Researcher: An arginine sits on a helix of this target, near a leucine and an alanine at the binding site. The target is a nuclear transport factor 2 family protein from Pseudonocardiaceae, possibly just one domain of it.

Its sequence is: MTTTTTPEDVVREVFRRDGAGDLDGAAALFAPSVDFAIPGAPDIPWIPDADSPEGMREFFRRLHDQLSRESFDITHTLTDGDDVVLLGRLHSVVKATGRPIHSRFAMHMTVTDGLITRWHMYEDGWEVARAAGLVTTD

The starting nanobody is: QVQLVESGGGLVQAGGSLRLSCVVSGSSGNILRAGWYRQAPGKQRELVAAIISETFLLYVDSVKGRFTISKDNAKKTVYLQMNSLKPEDTADYFCNLLVYADGLENVWGQGTQVTVSS

Modeller: Every structure and binding change here is a computational prediction, not an observation. Numbering runs sequentially along each chain, without an antibody scheme. Initially, the binder's CDR2 covers target E13, R17, L29, G114 and L115, while CDR3 meets target A28, P32, P53, E54 and R57.

Researcher: How would the binder edits L58I and Y100I change the interaction?

Modeller: They are predicted to strengthen it, and both are kept. In CDR2, I58 rests on target G114 and L115 as leucine did. In CDR3, position 100 trades target R57 for D24. Binder N106 gains a hydrogen bond to the target's P32 backbone, while binder L104 leaves target P53. Neither edit can be credited alone.

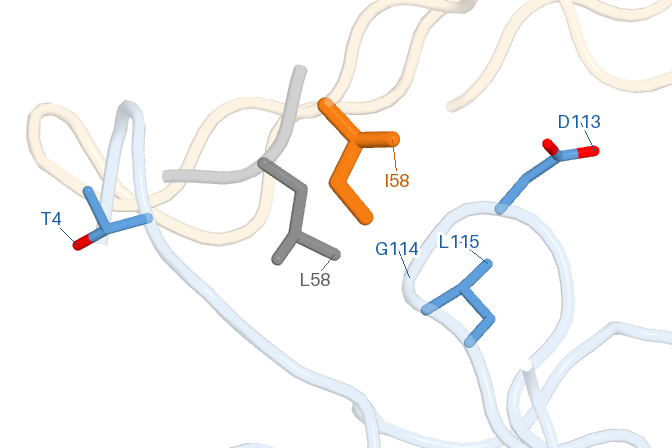
L58I near target D113, G114 and L115, with the old side chain gray, the new one orange and target residues blue. Throughout, dashed lines are the polar contacts of just the one model drawn; the text goes by what most predictions agree on, which may be fewer bonds.

Researcher: Tell me whether I52N with I58V binds better or worse than the best design so far.

Modeller: Much worse, by prediction, with no reliable placement on the target. Binder I52 in CDR2 only grazed target R17, A28, L29 and L115, but that patch is largely nonpolar and may suit asparagine poorly. Valine also shortens the side chain facing target G114 and L115.

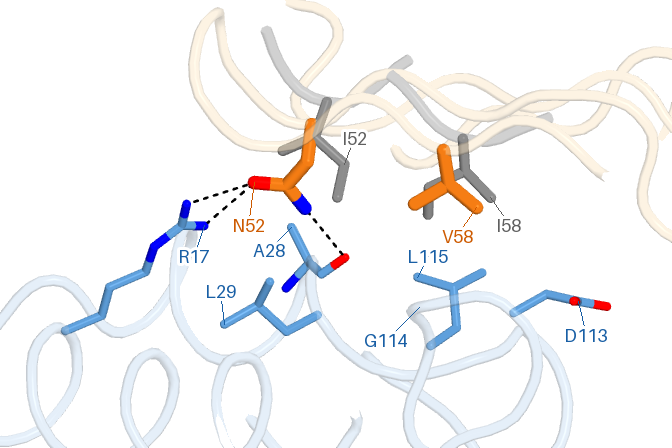
I52N and I58V near target R17, A28, L29, G114 and L115.

Researcher: Should I52G, N96Y and L98A together be considered a gain-of-binding variant?

Modeller: No, predicted binding falls sharply and the binder's position becomes uncertain. Glycine removes the side chain at 52, and alanine trims the CDR3 leucine that lay against target A28 and P53. Both plausibly leave gaps, while tyrosine may crowd target P32, which binder N96 touched.

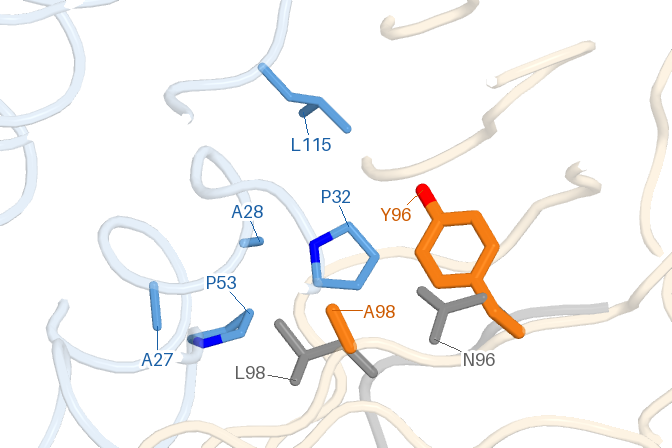
L98A and N96Y laid onto the earlier design's pose, near target A28, P32 and P53.

Researcher: Does the T55V, L104N variant enhance binding?

Modeller: No, modelled binding drops greatly, without a dependable complex. Binder T55 in CDR2 had no lasting target contact, whereas L104 in CDR3 leaned on target E54 and R57. Those charged residues have nonpolar stems, which asparagine may cover less well.

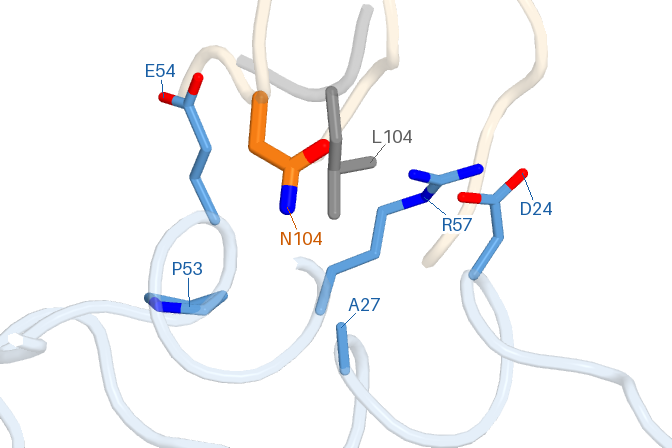
L104N near target D24, P53, E54 and R57.

Researcher: Is L32P with L57I and L104D worth synthesizing for tighter binding?

Modeller: No, it is expected to bind far worse, and no convincing arrangement emerges. Proline may distort CDR1, where L32 touched target D24 and A28. Aspartate at 104 could pair with target R57, but also brings negative charge near target E54. Binder L57 in CDR2 had no consistent contact to lose.

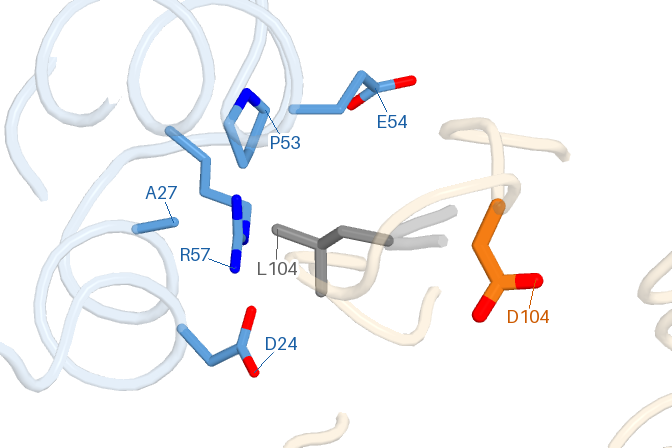
L104D laid onto the earlier design's pose, near target D24, E54 and R57.

Researcher: Should I expect I58L, N96S and N106D to leave binding intact, or change it?

Modeller: The prediction is a large change for the worse, with the docking unresolved. Binder N96 and N106 both touched target P32, and N106 bonded to its backbone. Serine is shorter, and aspartate lacks asparagine's hydrogen-bond donor, so that attachment may suffer. I58L merely restores the starting residue beside target G114 and L115.

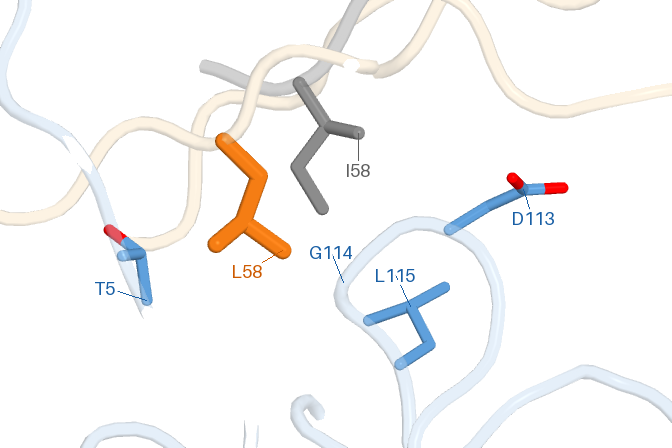
I58L near target D113, G114 and L115.

Researcher: How would T55W, N96W and L98I change the interaction?

Modeller: They would weaken it greatly, the model predicts, leaving no trustworthy pose. Tryptophan may be too bulky beside target P32, and isoleucine branches earlier than the leucine that fitted target A28 and P53. The other tryptophan replaces a threonine with no regular contact. Any of them could be responsible.

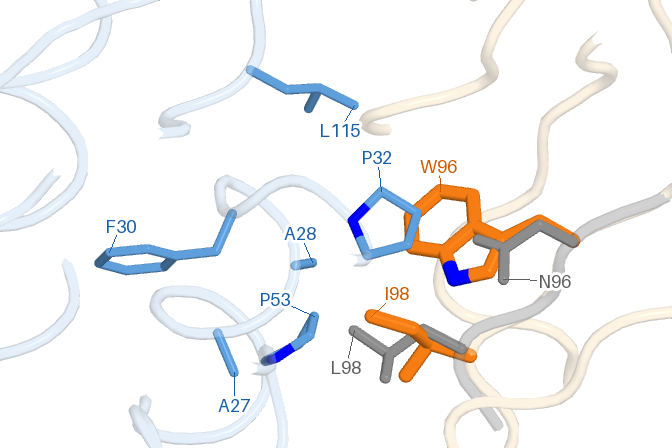
L98I and N96W laid onto the earlier design's pose, near target A28, P32 and P53.

Researcher: Do S28T, Y59Q and L104Y leave binding better or worse than in the best design so far?

Modeller: Better, as computed, and all are carried forward. Y104 retains leucine's contacts with target E54 and R57, adds A27 and P53, and hydrogen-bonds to D24. Position 59 in CDR2, previously unengaged, now hydrogen-bonds with target T5 in the N-terminal loop, including backbone to backbone. Position 28 in CDR1 stays off the interface.

The pose also shifts: binder I52 gains a backbone hydrogen bond to target R17, while binder I58 leaves target L115 and binder L98 leaves target P53. The benefit may therefore be spread widely.

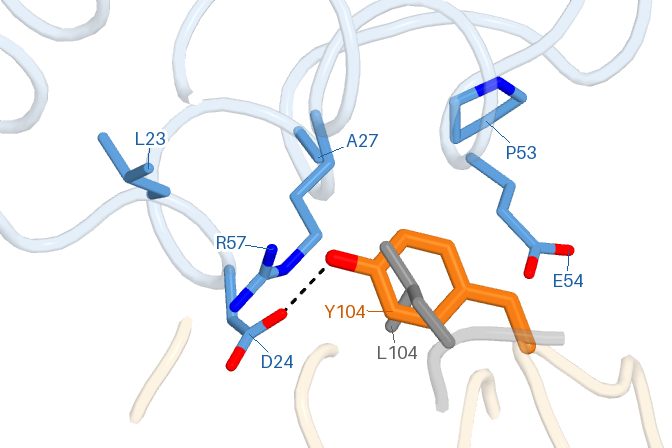
L104Y near target D24, A27, P53, E54 and R57.

Researcher: Is I52V with L98M a gain-of-binding variant?

Modeller: Yes, it gains predicted binding and becomes the best design so far. V52 keeps the backbone bond to target R17 and the contact with L29, though it no longer rests against R17 or A28. M98 holds target A28 and recovers P53, perhaps through methionine's longer, flexible chain. Binder Y104 adds a backbone hydrogen bond with target E54.

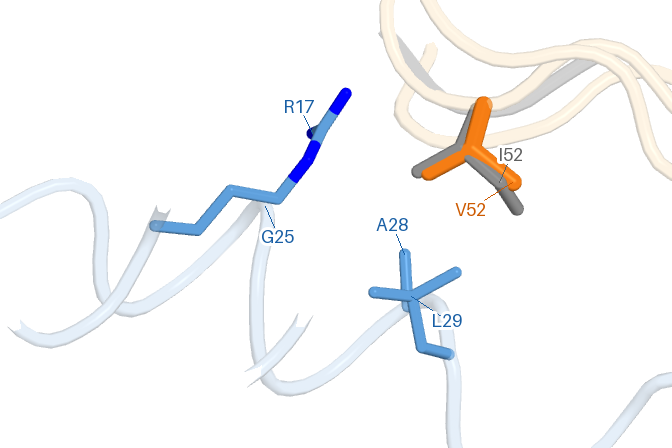
I52V near target R17, G25, A28 and L29.

Researcher: Does I58Q with Y104W enhance binding?

Modeller: No, computed binding is much reduced, and the binder finds no credible position. Tryptophan lacks tyrosine's hydroxyl, the likely partner of target D24, and may be too large between target A27 and P53. Glutamine also puts a polar group where isoleucine met target G114.

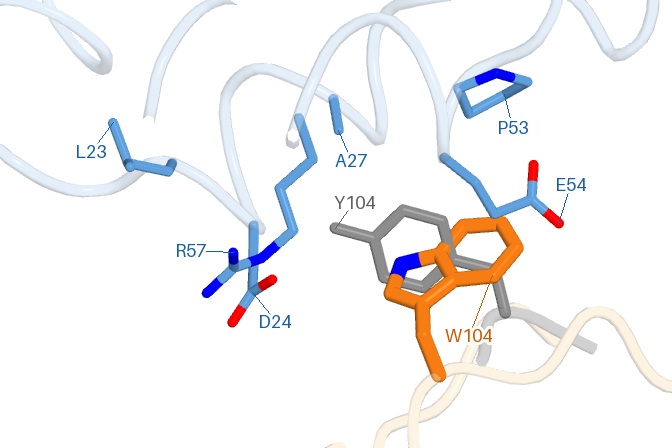
Y104W near target D24, A27, P53 and E54.

Researcher: Would S53T with N106Y be worth synthesizing?

Modeller: Likely yes: predicted binding improves, and both edits stay. T53 in CDR2 keeps serine's hydrogen bond to target R17. Binder N106 had by now lost its contacts, and Y106 only brushes target P32 and P53. Binder Y104 loses target R57. These contacts don't clearly explain the gain.

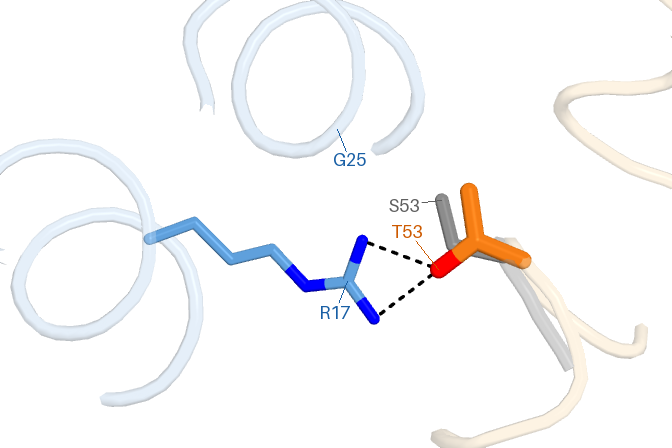
S53T near target R17 and G25.

Researcher: Should I expect I58S and Q59Y to preserve binding or change it?

Modeller: Expect a change, much for the worse. Q59 hydrogen-bonded to target T3 and T5, whereas tyrosine just skims T4. S58 gives up target G114 and hardly reaches T5. The binder's framework residues L47 and V60 also lose target L115 and D113, respectively, suggesting that this whole edge loosens.

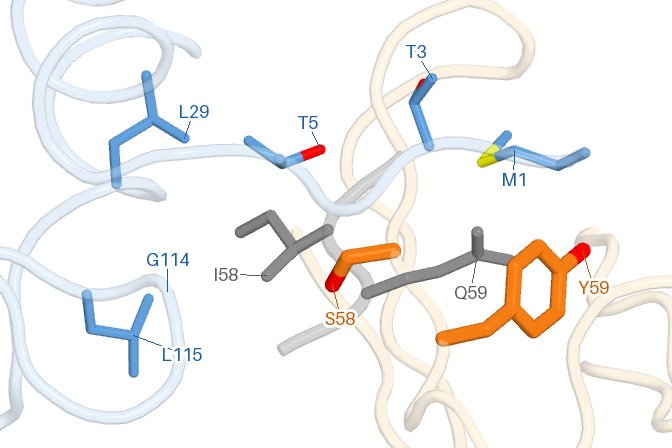
Q59Y and I58S near target T3, T5, G114 and L115.

Researcher: How would Q59Y with M98L change the interaction?

Modeller: It would be far weaker in the model. With I58 retained, Y59 touches target T2 and keeps a backbone hydrogen bond with T5, but loses the bond to T3 and the backbone pairing with T5. L98 holds target A28 but loses P53. Either reversion could matter, though both Q59Y variants suggest that glutamine fits this loop better.

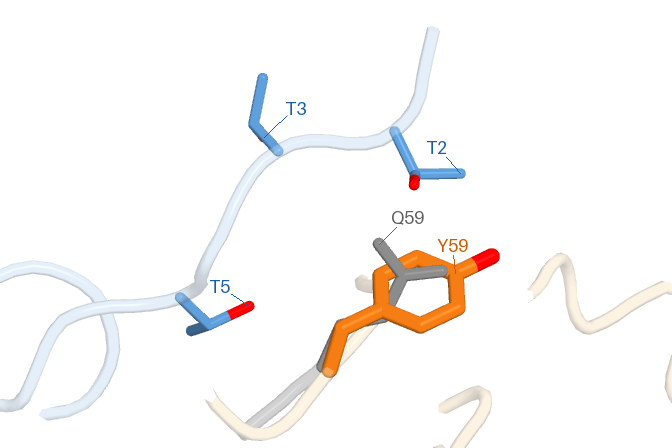
Q59Y near target T2, T3 and T5.

Researcher: Does V52D with I58L bind better or worse than the best design so far?

Modeller: Far worse, according to the prediction. D52 forms a salt bridge with target R17, but loses valine's backbone bond to it and the contact with target L29. Binder T53 and T55 also lose their hydrogen bonds to R17, and binder E54 approaches the like-charged target D22. L58 keeps target G114 and adds T5. The salt bridge seems a poor exchange for the neutral network, although I58L may contribute.

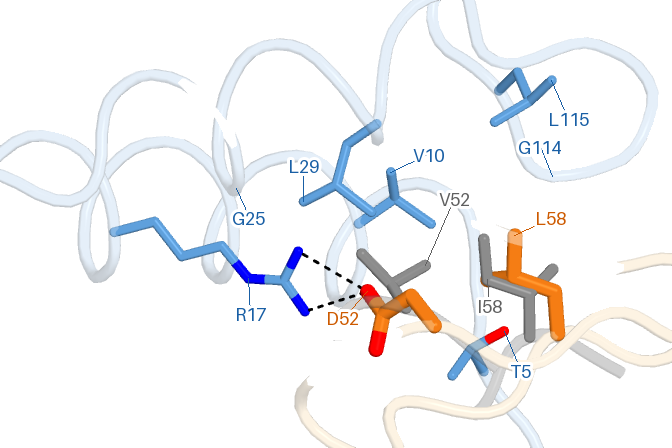
I58L and V52D near target T5, R17, L29 and G114.

Researcher: Should L32F with Y104S count as a gain-of-binding variant?

Modeller: No, it shows a large predicted loss. F32 touches target D24 as leucine did. S104 keeps the backbone bond with target E54, but loses the hydrogen bond to D24 and the ring's contacts with D24, A27, P53 and E54. Serine is probably too small to span that site. Further away, binder F56 loses target D9 and V10.

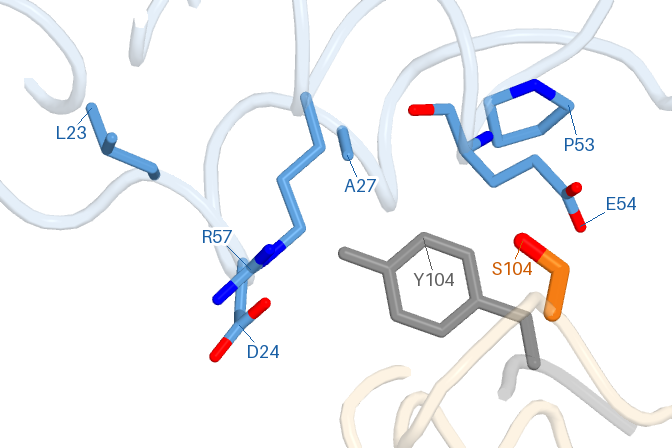
Y104S near target D24, A27, P53 and E54.

Researcher: Does F56Y with Y104F enhance binding?

Modeller: No, it is predicted to reduce binding greatly. One hydroxyl is added and another removed. F104 still lies against target A27, P53 and E54 and picks up R57, but loses D24 and the backbone bond with E54. Y56 in CDR2 keeps target E13 and L29 while losing T5, D9 and V10. Binder T55 also loses its bond to target R17. Either hydroxyl change could be costly.

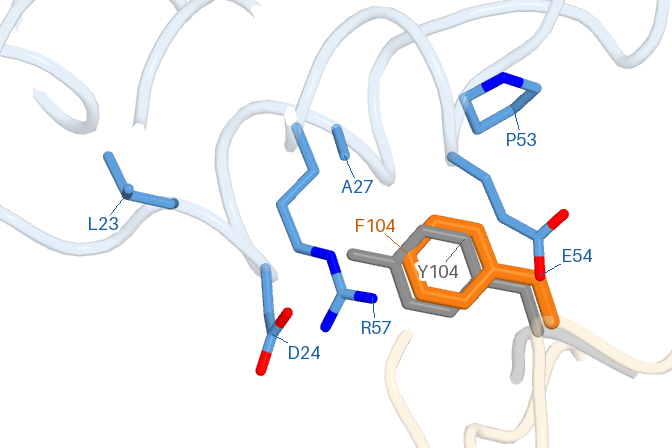
Y104F near target D24, A27, P53, E54 and R57.

Researcher: Which design comes out best overall?

Modeller: The one carrying S28T, I52V, S53T, L58I, Y59Q, L98M, Y100I, L104Y and N106Y. It is predicted to bind far better than the start, with a confidently modelled interface.

Its sequence is: QVQLVESGGGLVQAGGSLRLSCVVSGSTGNILRAGWYRQAPGKQRELVAAIVTETFLIQVDSVKGRFTISKDNAKKTVYLQMNSLKPEDTADYFCNLMVIADGYEYVWGQGTQVTVSS

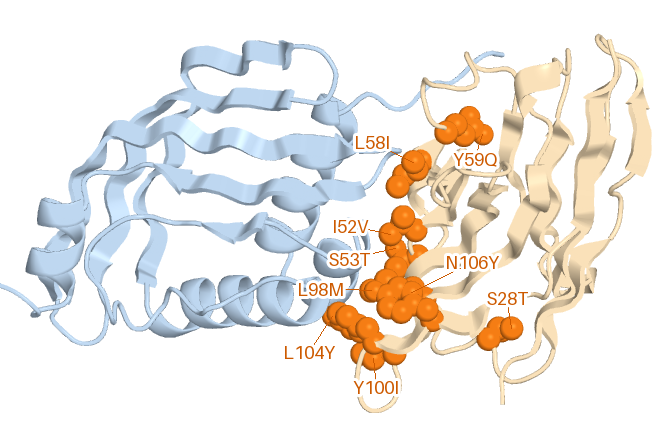
The final complex, with the target pale blue, the binder pale orange and side chains that differ from the start as orange spheres.

Researcher: What does this target want from a binder?

Modeller: Every step combines edits, so individual preferences are inferences. Around target R17, the predictions favor neutral hydrogen bonds, from the binder's T53, T55 and V52 backbone, with valine's compact nonpolar side chain on target L29. They favor phenylalanine at binder 56 against target V10 and its neighbors, isoleucine at 58 beside target G114, and glutamine at 59 along target T3 and T5.

In CDR3, they favor flexible methionine at 98 across target A28 and P53, and tyrosine at 104, offering a ring for target A27, P53 and E54 and a hydroxyl for D24. Binder L32 on target D24, R33 on the target's A28 backbone and L47 on target D113 and L115 persist from start to finish or extend their original contacts.

The predictions argue against glycine, asparagine or aspartate at binder 52, polar side chains at 58, bulky rings at 96, and small polar residues at 104, where even tryptophan and phenylalanine appear only in much poorer variants.